# Shaping a minibinder against a Campylobacter DUF177 domain protein

The binder covers an acidic surface of a DUF177 domain protein from Campylobacter, where glutamates and aspartates lie among hydrophobic side chains on helix, strands and loops.

Target sequence: MKIRFDRLSAIPINFESSIDEVKFSGNIKKFSLNLAKCDGYLTGKLDHICDSCGADIVLNLNEELNLYLSDGIYKDKDDELSNTIEFYNGQIDTDEILISELEAYKSDYFYCDKCKILKGE

The 71-residue starting minibinder: HIEILAILKVIKDGRLYTGLFLLKTKNGEIIVPVKYREPFKNKPITERYIKNKLLQVLKRRIKRYEKKLNQ

Predicted structure:
């Protein structure tokens, strides 16, 4: 879903993006001159592979996402680590956000039930 | 209780990024590698953006670990 930044107001708009069995949904509102605030959830089922044995597994997603969206390059002040994602050409692409957040989620280690038992879990 | 102290280094290999994080645990300080693969080639990528993604991955890992300890 593509959202034009210049059409945002203080009144939140709803959005929804999906890929396969995964949904990213919530709302976006204007926060400041160059920032929007995105509050949403990443939910559904993601096919993955056990990081120990390579068996097919399914991850159940239920992650809250609270993001700032910056029109262009964002410079953090003294205390960095703001949860801010840059967008360009005045357009927020929620499908792009979904894809990058899924890559971040998949970057951890996940194990099938058999391998969890072997690792003492 | 796990506390993130610092990002010591970020290593880039194509679109794969590895951050070396210094953590404080009840058993002392440890260094943990965290990986993130950027899915887009044509998107402008800054060091700030990559550090934020790596930190996000680490925070989710810690949250999952601490949640399991409380069960």
């Amino acid at each position: 879903m593509k959202i034009r930044f210049d059409r945002l107001s203080a009144i939140p708009i709803n959005f929804e993006s999906s890929i396969d069995e995964v949904k990213f949904s919530g709302n976006i509102k204007k926060f400041s001159l160059n920032l929007a605030k995105c509050d949403g959830y990443l939910t559904g089922k993601l096919d993955h592979i056990c990081d120990s044995c390579g068996a097919d597994i399914v991850l159940n997603l239920n992650e809250e996402l609270n993001l700032y969206l910056s029109d262009g390059i964002y410079k953090d002040k003294d205390d960095e680590l703001s949860n801010t994602i840059e967008f360009y050409n005045g357009q927020i692409d929620t499908d792009e956000i979904l894809i990058s957040e899924l890559e971040a989620y998949k970057s951890d280690y996940f194990y099938c039930d058999k391998c969890k038992i072997l690792k003492g879990e | 209780h796990i506390e993130i102290l610092a990002i010591l280094k970020v290593i880039k290999d194509g679109r794969l990024y590895t951050g070396l994080f210094l953590l404080k645990t009840k058993n002392g300080e440890i260094i943990v590698p965290v990986k993130y693969r950027e899915p887009f080639k044509n998107k402008p990528i800054t060091e700030r953006y990559i550090k934020n993604k790596l930190l996000q991955v680490l925070k989710r890992r810690i949250k999952r670990y601490e949640k399991k300890l409380n069960q």

All structures and outcomes here are computed, so they describe predicted interface quality with no experiment behind it. Each design is compared with the baseline, the best design so far.

## The acidic loops and the target helix

The first design puts glutamine in place of Arg48, a binder helix residue that pairs with target Asp76 and Glu86, rests against Tyr74 and hydrogen-bonds to the backbone of Ser82 and Thr84. Following this substitution, the binder is predicted to bind less tightly. Gln48 only grazes target Glu86, probably lacking the reach and charge to maintain that network.

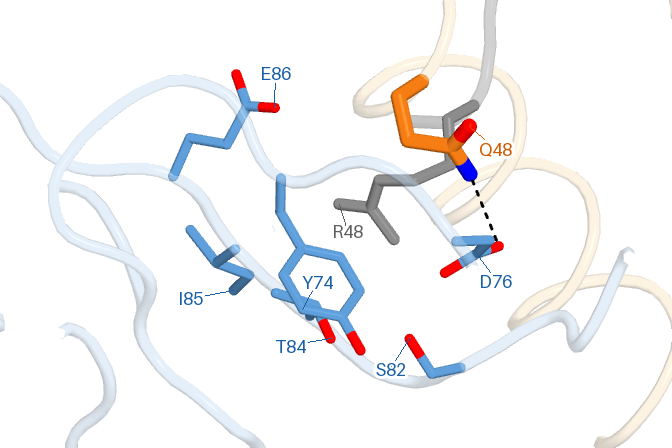
Glutamine (orange) in place of Arg48 (gray), with target Tyr74, Asp76 and Glu86 in blue. The close-ups each come from a single predicted structure, whose polar contacts are dashed; only those that persist from model to model count as bonds in the text.

Next come threonine in place of Tyr36, which lies against target Glu103 and Ala104, and histidine in place of Asn52, which skims target residues 81 to 84. Predicted binding deteriorates sharply. No reliable bound arrangement emerges, and neither substitution can be blamed alone.

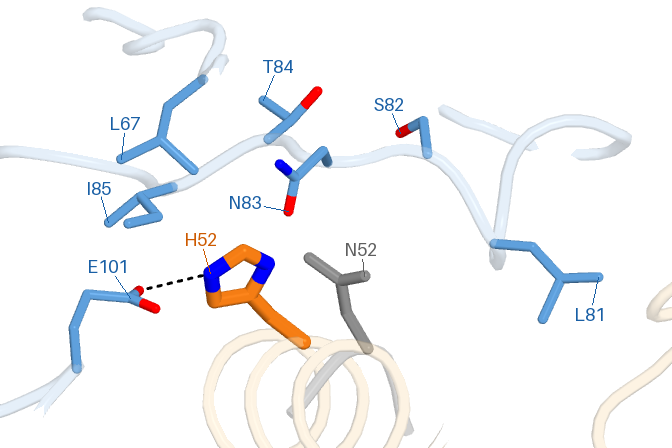
Histidine in place of Asn52, with target Leu81, Ser82, Asn83 and Thr84.

Isoleucine goes in place of Phe40, a loop residue resting on Glu96 and Ile99 of the target helix. After this change, computed affinity is lower. Ile40 keeps both partners and hydrogen bonds appear elsewhere, but binder Lys43 loses its salt bridge to target Glu96, which may contribute.

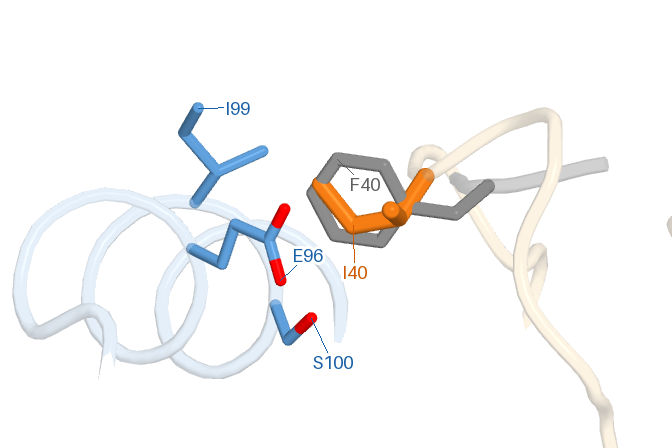
Isoleucine in place of Phe40, with target Glu96 and Ile99.

Another design combines tyrosine in place of Thr46, which brushes target Glu86, with lysine in place of Gln56, which hydrogen-bonds to target Glu101. With both, modelled association seems to deteriorate. Tyr46 meets target Ile73 and Tyr88, and Lys56 bonds to Asn83 and pairs with Glu101. Binder Arg48, however, lets go of target Thr84, perhaps outweighing those gains.

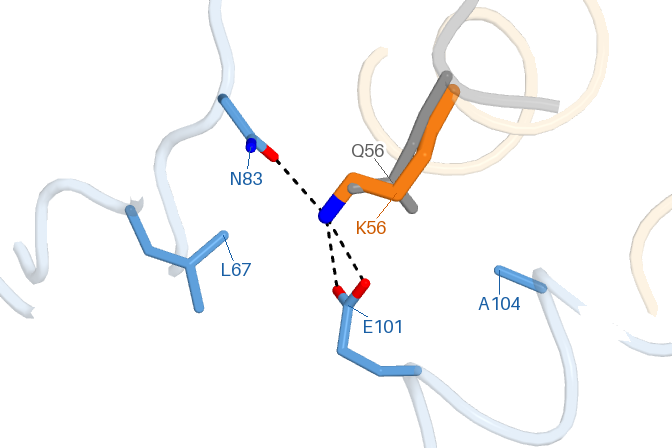
Lysine in place of Gln56, with target Asn83 and Glu101.

Binder Tyr49 lightly touches target Glu86 and Ser100. When glutamate takes its place, predicted binding is essentially unchanged. Glu49 hydrogen-bonds to target Tyr88 but sits near the like charge of Glu86, and the binder shifts, with gains and losses that may cancel. The starting design remains the baseline.

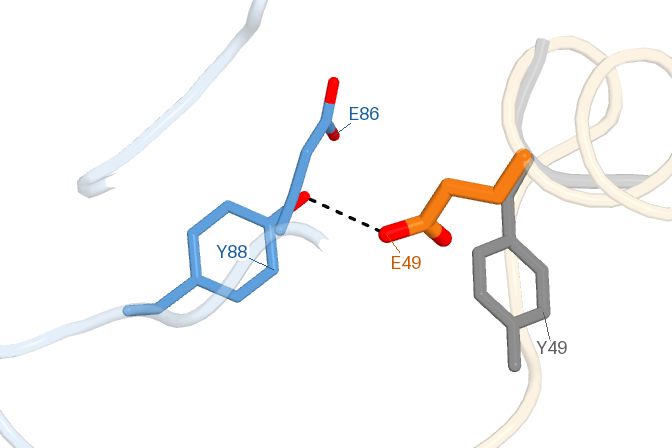
Glutamate in place of Tyr49, with target Glu86 and Tyr88 and the old binder laid onto the new pose.

## The far end of the binder helix

Methionine goes in place of Arg61, which forms a salt bridge with target Asp108 and leans on Tyr109. This binder is expected to bind less tightly. It has no dependable pose to inspect, though losing the positive charge is a plausible cause.

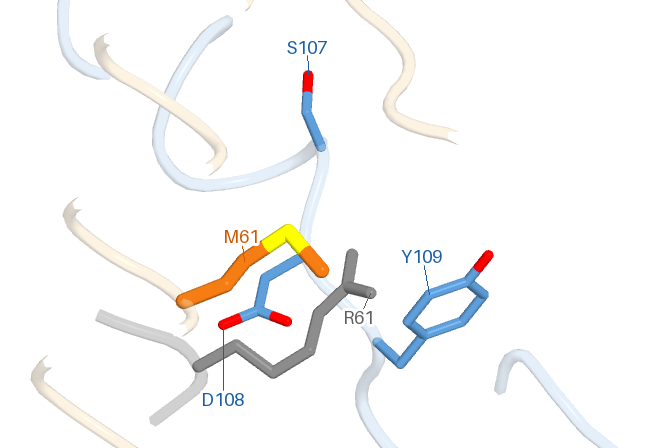
Methionine in place of Arg61, with target Asp108 and Tyr109.

Lysine in place of Arg61 offers the same target residues a shorter cationic side chain. Predicted binding falls far below the baseline. The binder cannot be placed with confidence, so contacts offer no explanation, but charge alone appears insufficient in this sequence.

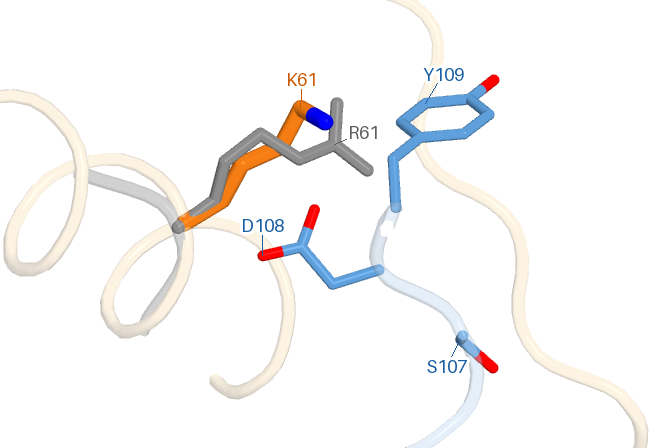
Lysine in place of Arg61, laid onto the earlier pose, with target Asp108 and Tyr109.

Binder Arg60 bridges target Glu63 and Glu101 and lies against Tyr105. After leucine takes its place, computed affinity is far lower. The pose is again uncertain; leucine's inability to make a polar contact with either glutamate may be the reason.

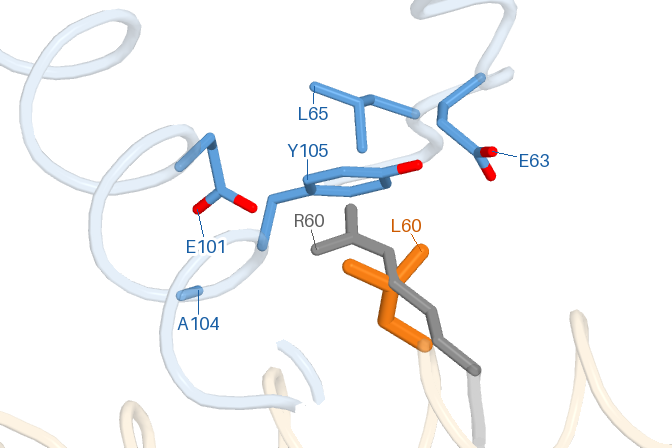
Leucine in place of Arg60, with target Glu63, Glu101 and Tyr105.

## Along the contact face of the binder helix

Serine in place of Asn52 comes together with arginine in place of Lys53. The asparagine skims target residues 81 to 84, while the lysine bonds to target Ser100 and Glu101. With this pair, modelled association seems to improve, and both enter the baseline. Ser52 touches target Leu81 and hydrogen-bonds to the Ser82 backbone. Arg53 keeps lysine's partners and adds target Ile85 and the Ser100 backbone. The helix may sit more snugly, though the credit cannot be divided.

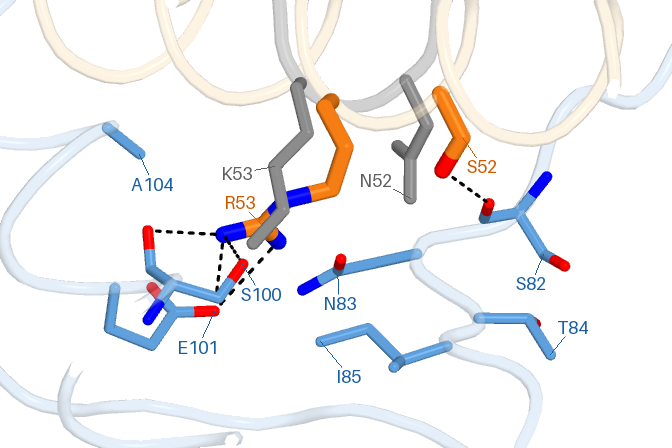
Arginine in place of Lys53 and serine in place of Asn52, with target Ser82, Ile85, Ser100 and Glu101.

Proline goes in place of Arg48, the partner of target Asp76, Glu86 and nearby backbone. When it enters the new baseline, predicted binding is greatly weakened. Pro48 retains only target Tyr74. Like glutamine, it gives up the polar network, and it may also disturb the helix.

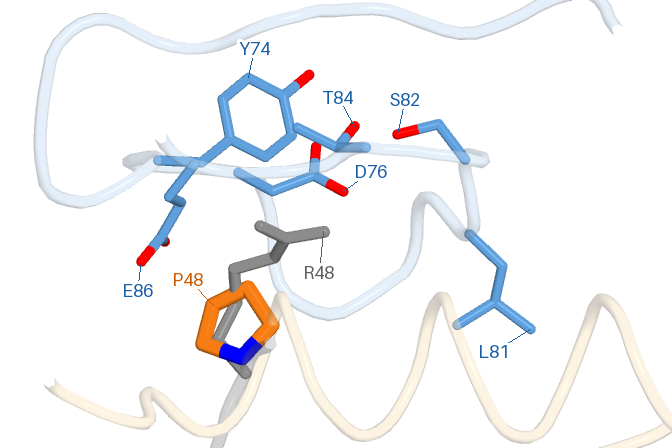
Proline in place of Arg48, with target Tyr74, Asp76 and Glu86.

The next design has tyrosine in place of Arg60, which contacts target Glu63, Glu101 and Tyr105. Following this substitution, the binder is predicted to bind more tightly, and Tyr60 is carried forward. Its ring lies against target Glu63, Ala104 and Tyr105, and it hydrogen-bonds to Glu101. Charge thus seems dispensable here when broad packing comes with a polar group, which leucine lacks.

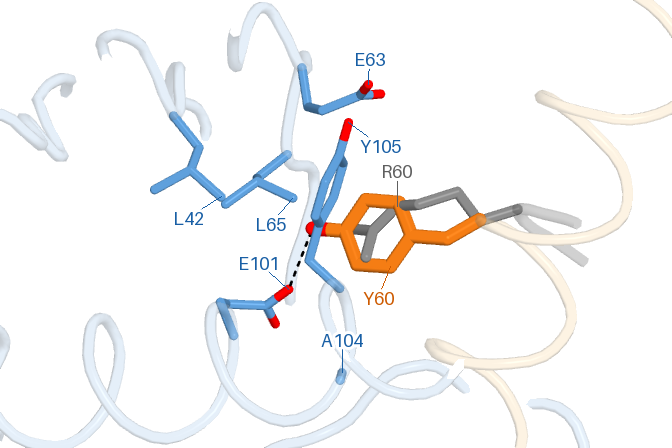
Tyrosine in place of Arg60, with target Glu63, Glu101, Ala104 and Tyr105.

Glutamine goes in place of Val57, which nestles against target Ala104 and Ser107. Computed binding deteriorates steeply versus the baseline. Gln57 keeps both contacts and bonds to the Ser107 backbone, but binder Gln56 loses its hydrogen bond to target Glu101. The longer side chain may unsettle a close fit.

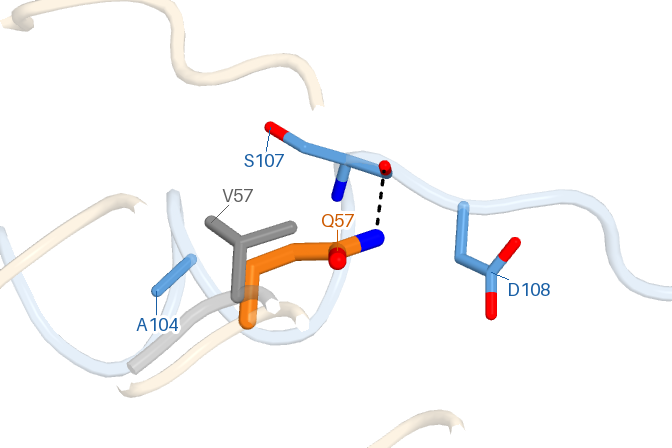
Glutamine in place of Val57, with target Ala104 and Ser107.

## Around target residues 80 to 86

Binder Lys51 forms a salt bridge with target Glu80. After phenylalanine takes its place, predicted affinity is about the same, and the baseline keeps lysine. Phe51 hardly reaches Glu80, but new bonds from binder Arg48 to the target backbone may compensate.

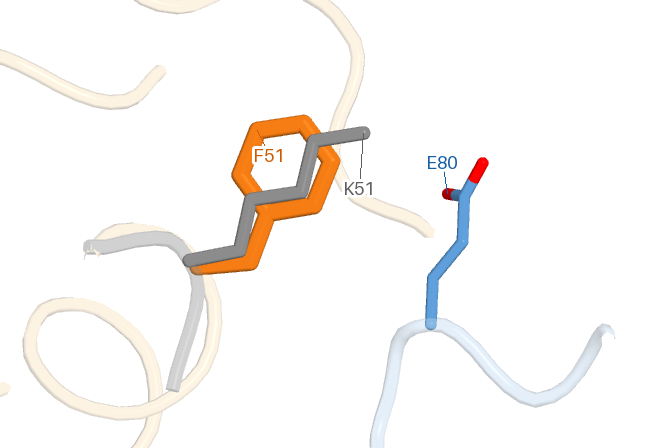
Phenylalanine in place of Lys51, with target Glu80.

Binder Tyr49 now rests on target Ile85 and hydrogen-bonds to Ser100. With leucine in its place, modelled association seems to hold, and tyrosine stays. Leu49 only brushes target residues 84 to 86. As with glutamate, the result suggests that this position contributes little.

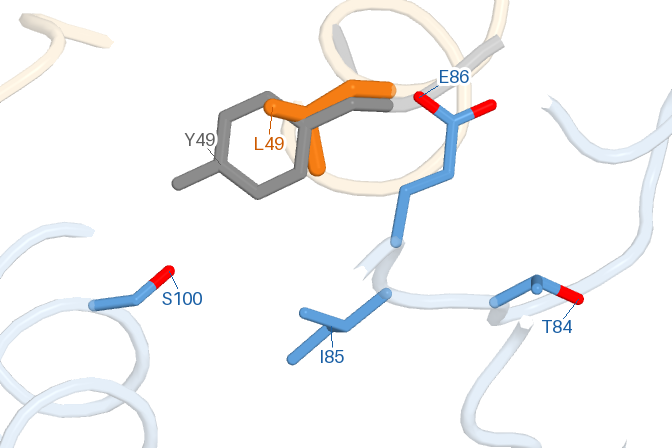
Leucine in place of Tyr49, with target Ile85, Glu86 and Ser100.

Binder Leu55 sits against target Leu81. When alanine is introduced in its place, predicted binding is improved, and Ala55 joins the baseline. It still touches Leu81, while binder Ile4 and Ile7 now reach target Leu81 and Glu80, respectively. Trimming the side chain probably lets this target loop approach the binder's first strand.

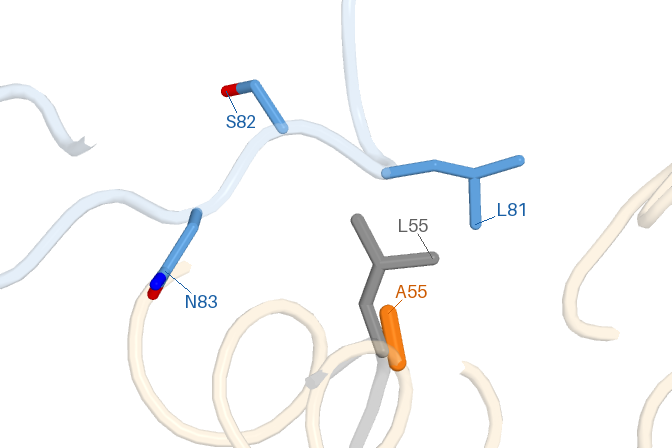
Alanine in place of Leu55, with target Leu81, Ser82 and Asn83.

Serine goes in place of Gln56, which hydrogen-bonds to target Asn83 and Glu101 and touches Ala104. The resulting binder is expected to bind less tightly. Ser56 makes only glancing contact with all three, apparently too short to span the gap.

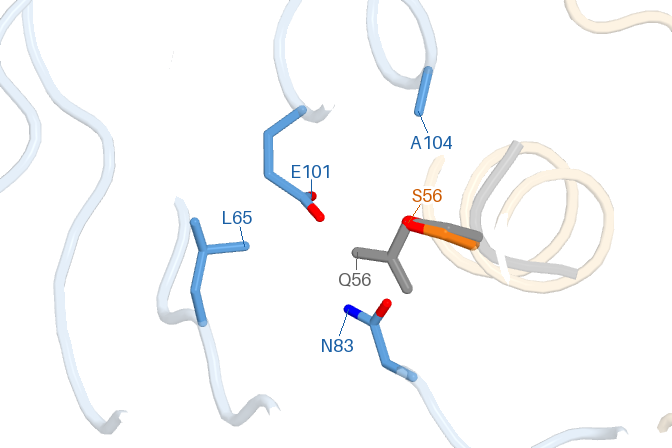
Serine in place of Gln56, with target Asn83, Glu101 and Ala104.

## The end of the target helix and the loop beyond

Lysine in place of Arg61 returns on the current baseline, where arginine pairs with target Asp108 and bonds to the Ser107 backbone. Predicted binding holds steady, and arginine stays. Lys61 preserves the salt bridge. The contrast with its earlier large loss suggests that the intervening substitutions make this position more tolerant.

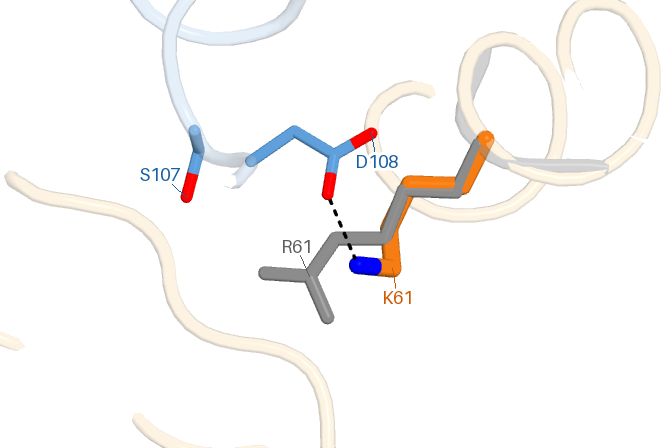
Lysine in place of Arg61, with target Ser107 and Asp108.

Binder Arg37, initially paired with target Glu103, now scarcely reaches it. After valine takes its place, computed affinity is about the same, and the baseline stands. Val37 is equally peripheral, so there is probably little to lose.

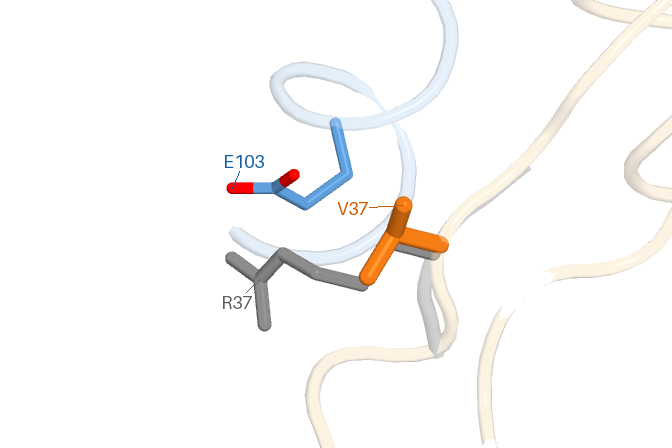
Valine in place of Arg37, with target Glu103.

## The whole interface

The best design carries Ser52, Arg53, Ala55 and Tyr60. Its interface is modelled with confidence, and it is predicted to bind far better than the start.

Its sequence: HIEILAILKVIKDGRLYTGLFLLKTKNGEIIVPVKYREPFKNKPITERYIKSRLAQVLKYRIKRYEKKLNQ

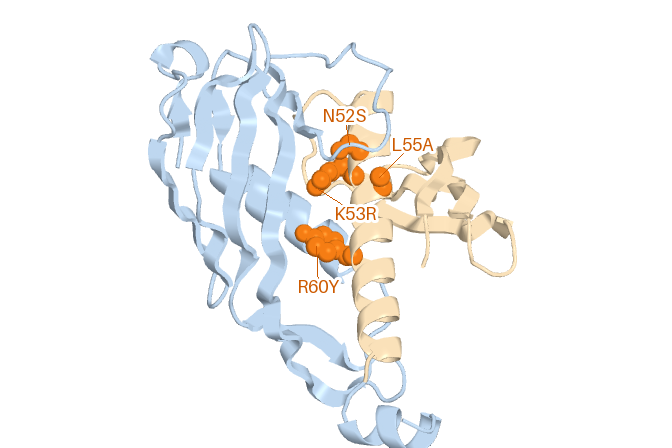
The final complex, with the target pale blue, the binder pale orange and the side chains that differ from the start as orange spheres.

The predictions favor a binder helix that reaches the target's acids and backbone with long polar side chains, notably Arg48 and Gln56, along with Ser52 and Arg53 as a pair. They favor tyrosine at binder position 60 for packing plus a hydrogen bond, compact nonpolar residues at 55 and 57, and a positive charge at 61, where arginine is the safer choice. Against the target helix, they support keeping binder Phe40 and, less certainly, Tyr36. Binder positions 37, 49 and 51 tolerate the replacements tried.

The predictions disfavor shortening binder residues 48 or 56, placing glutamine at 57, and putting leucine at 60 or methionine at 61. Even on this acidic surface, an added polar contact may not pay if it costs a neighboring residue its own.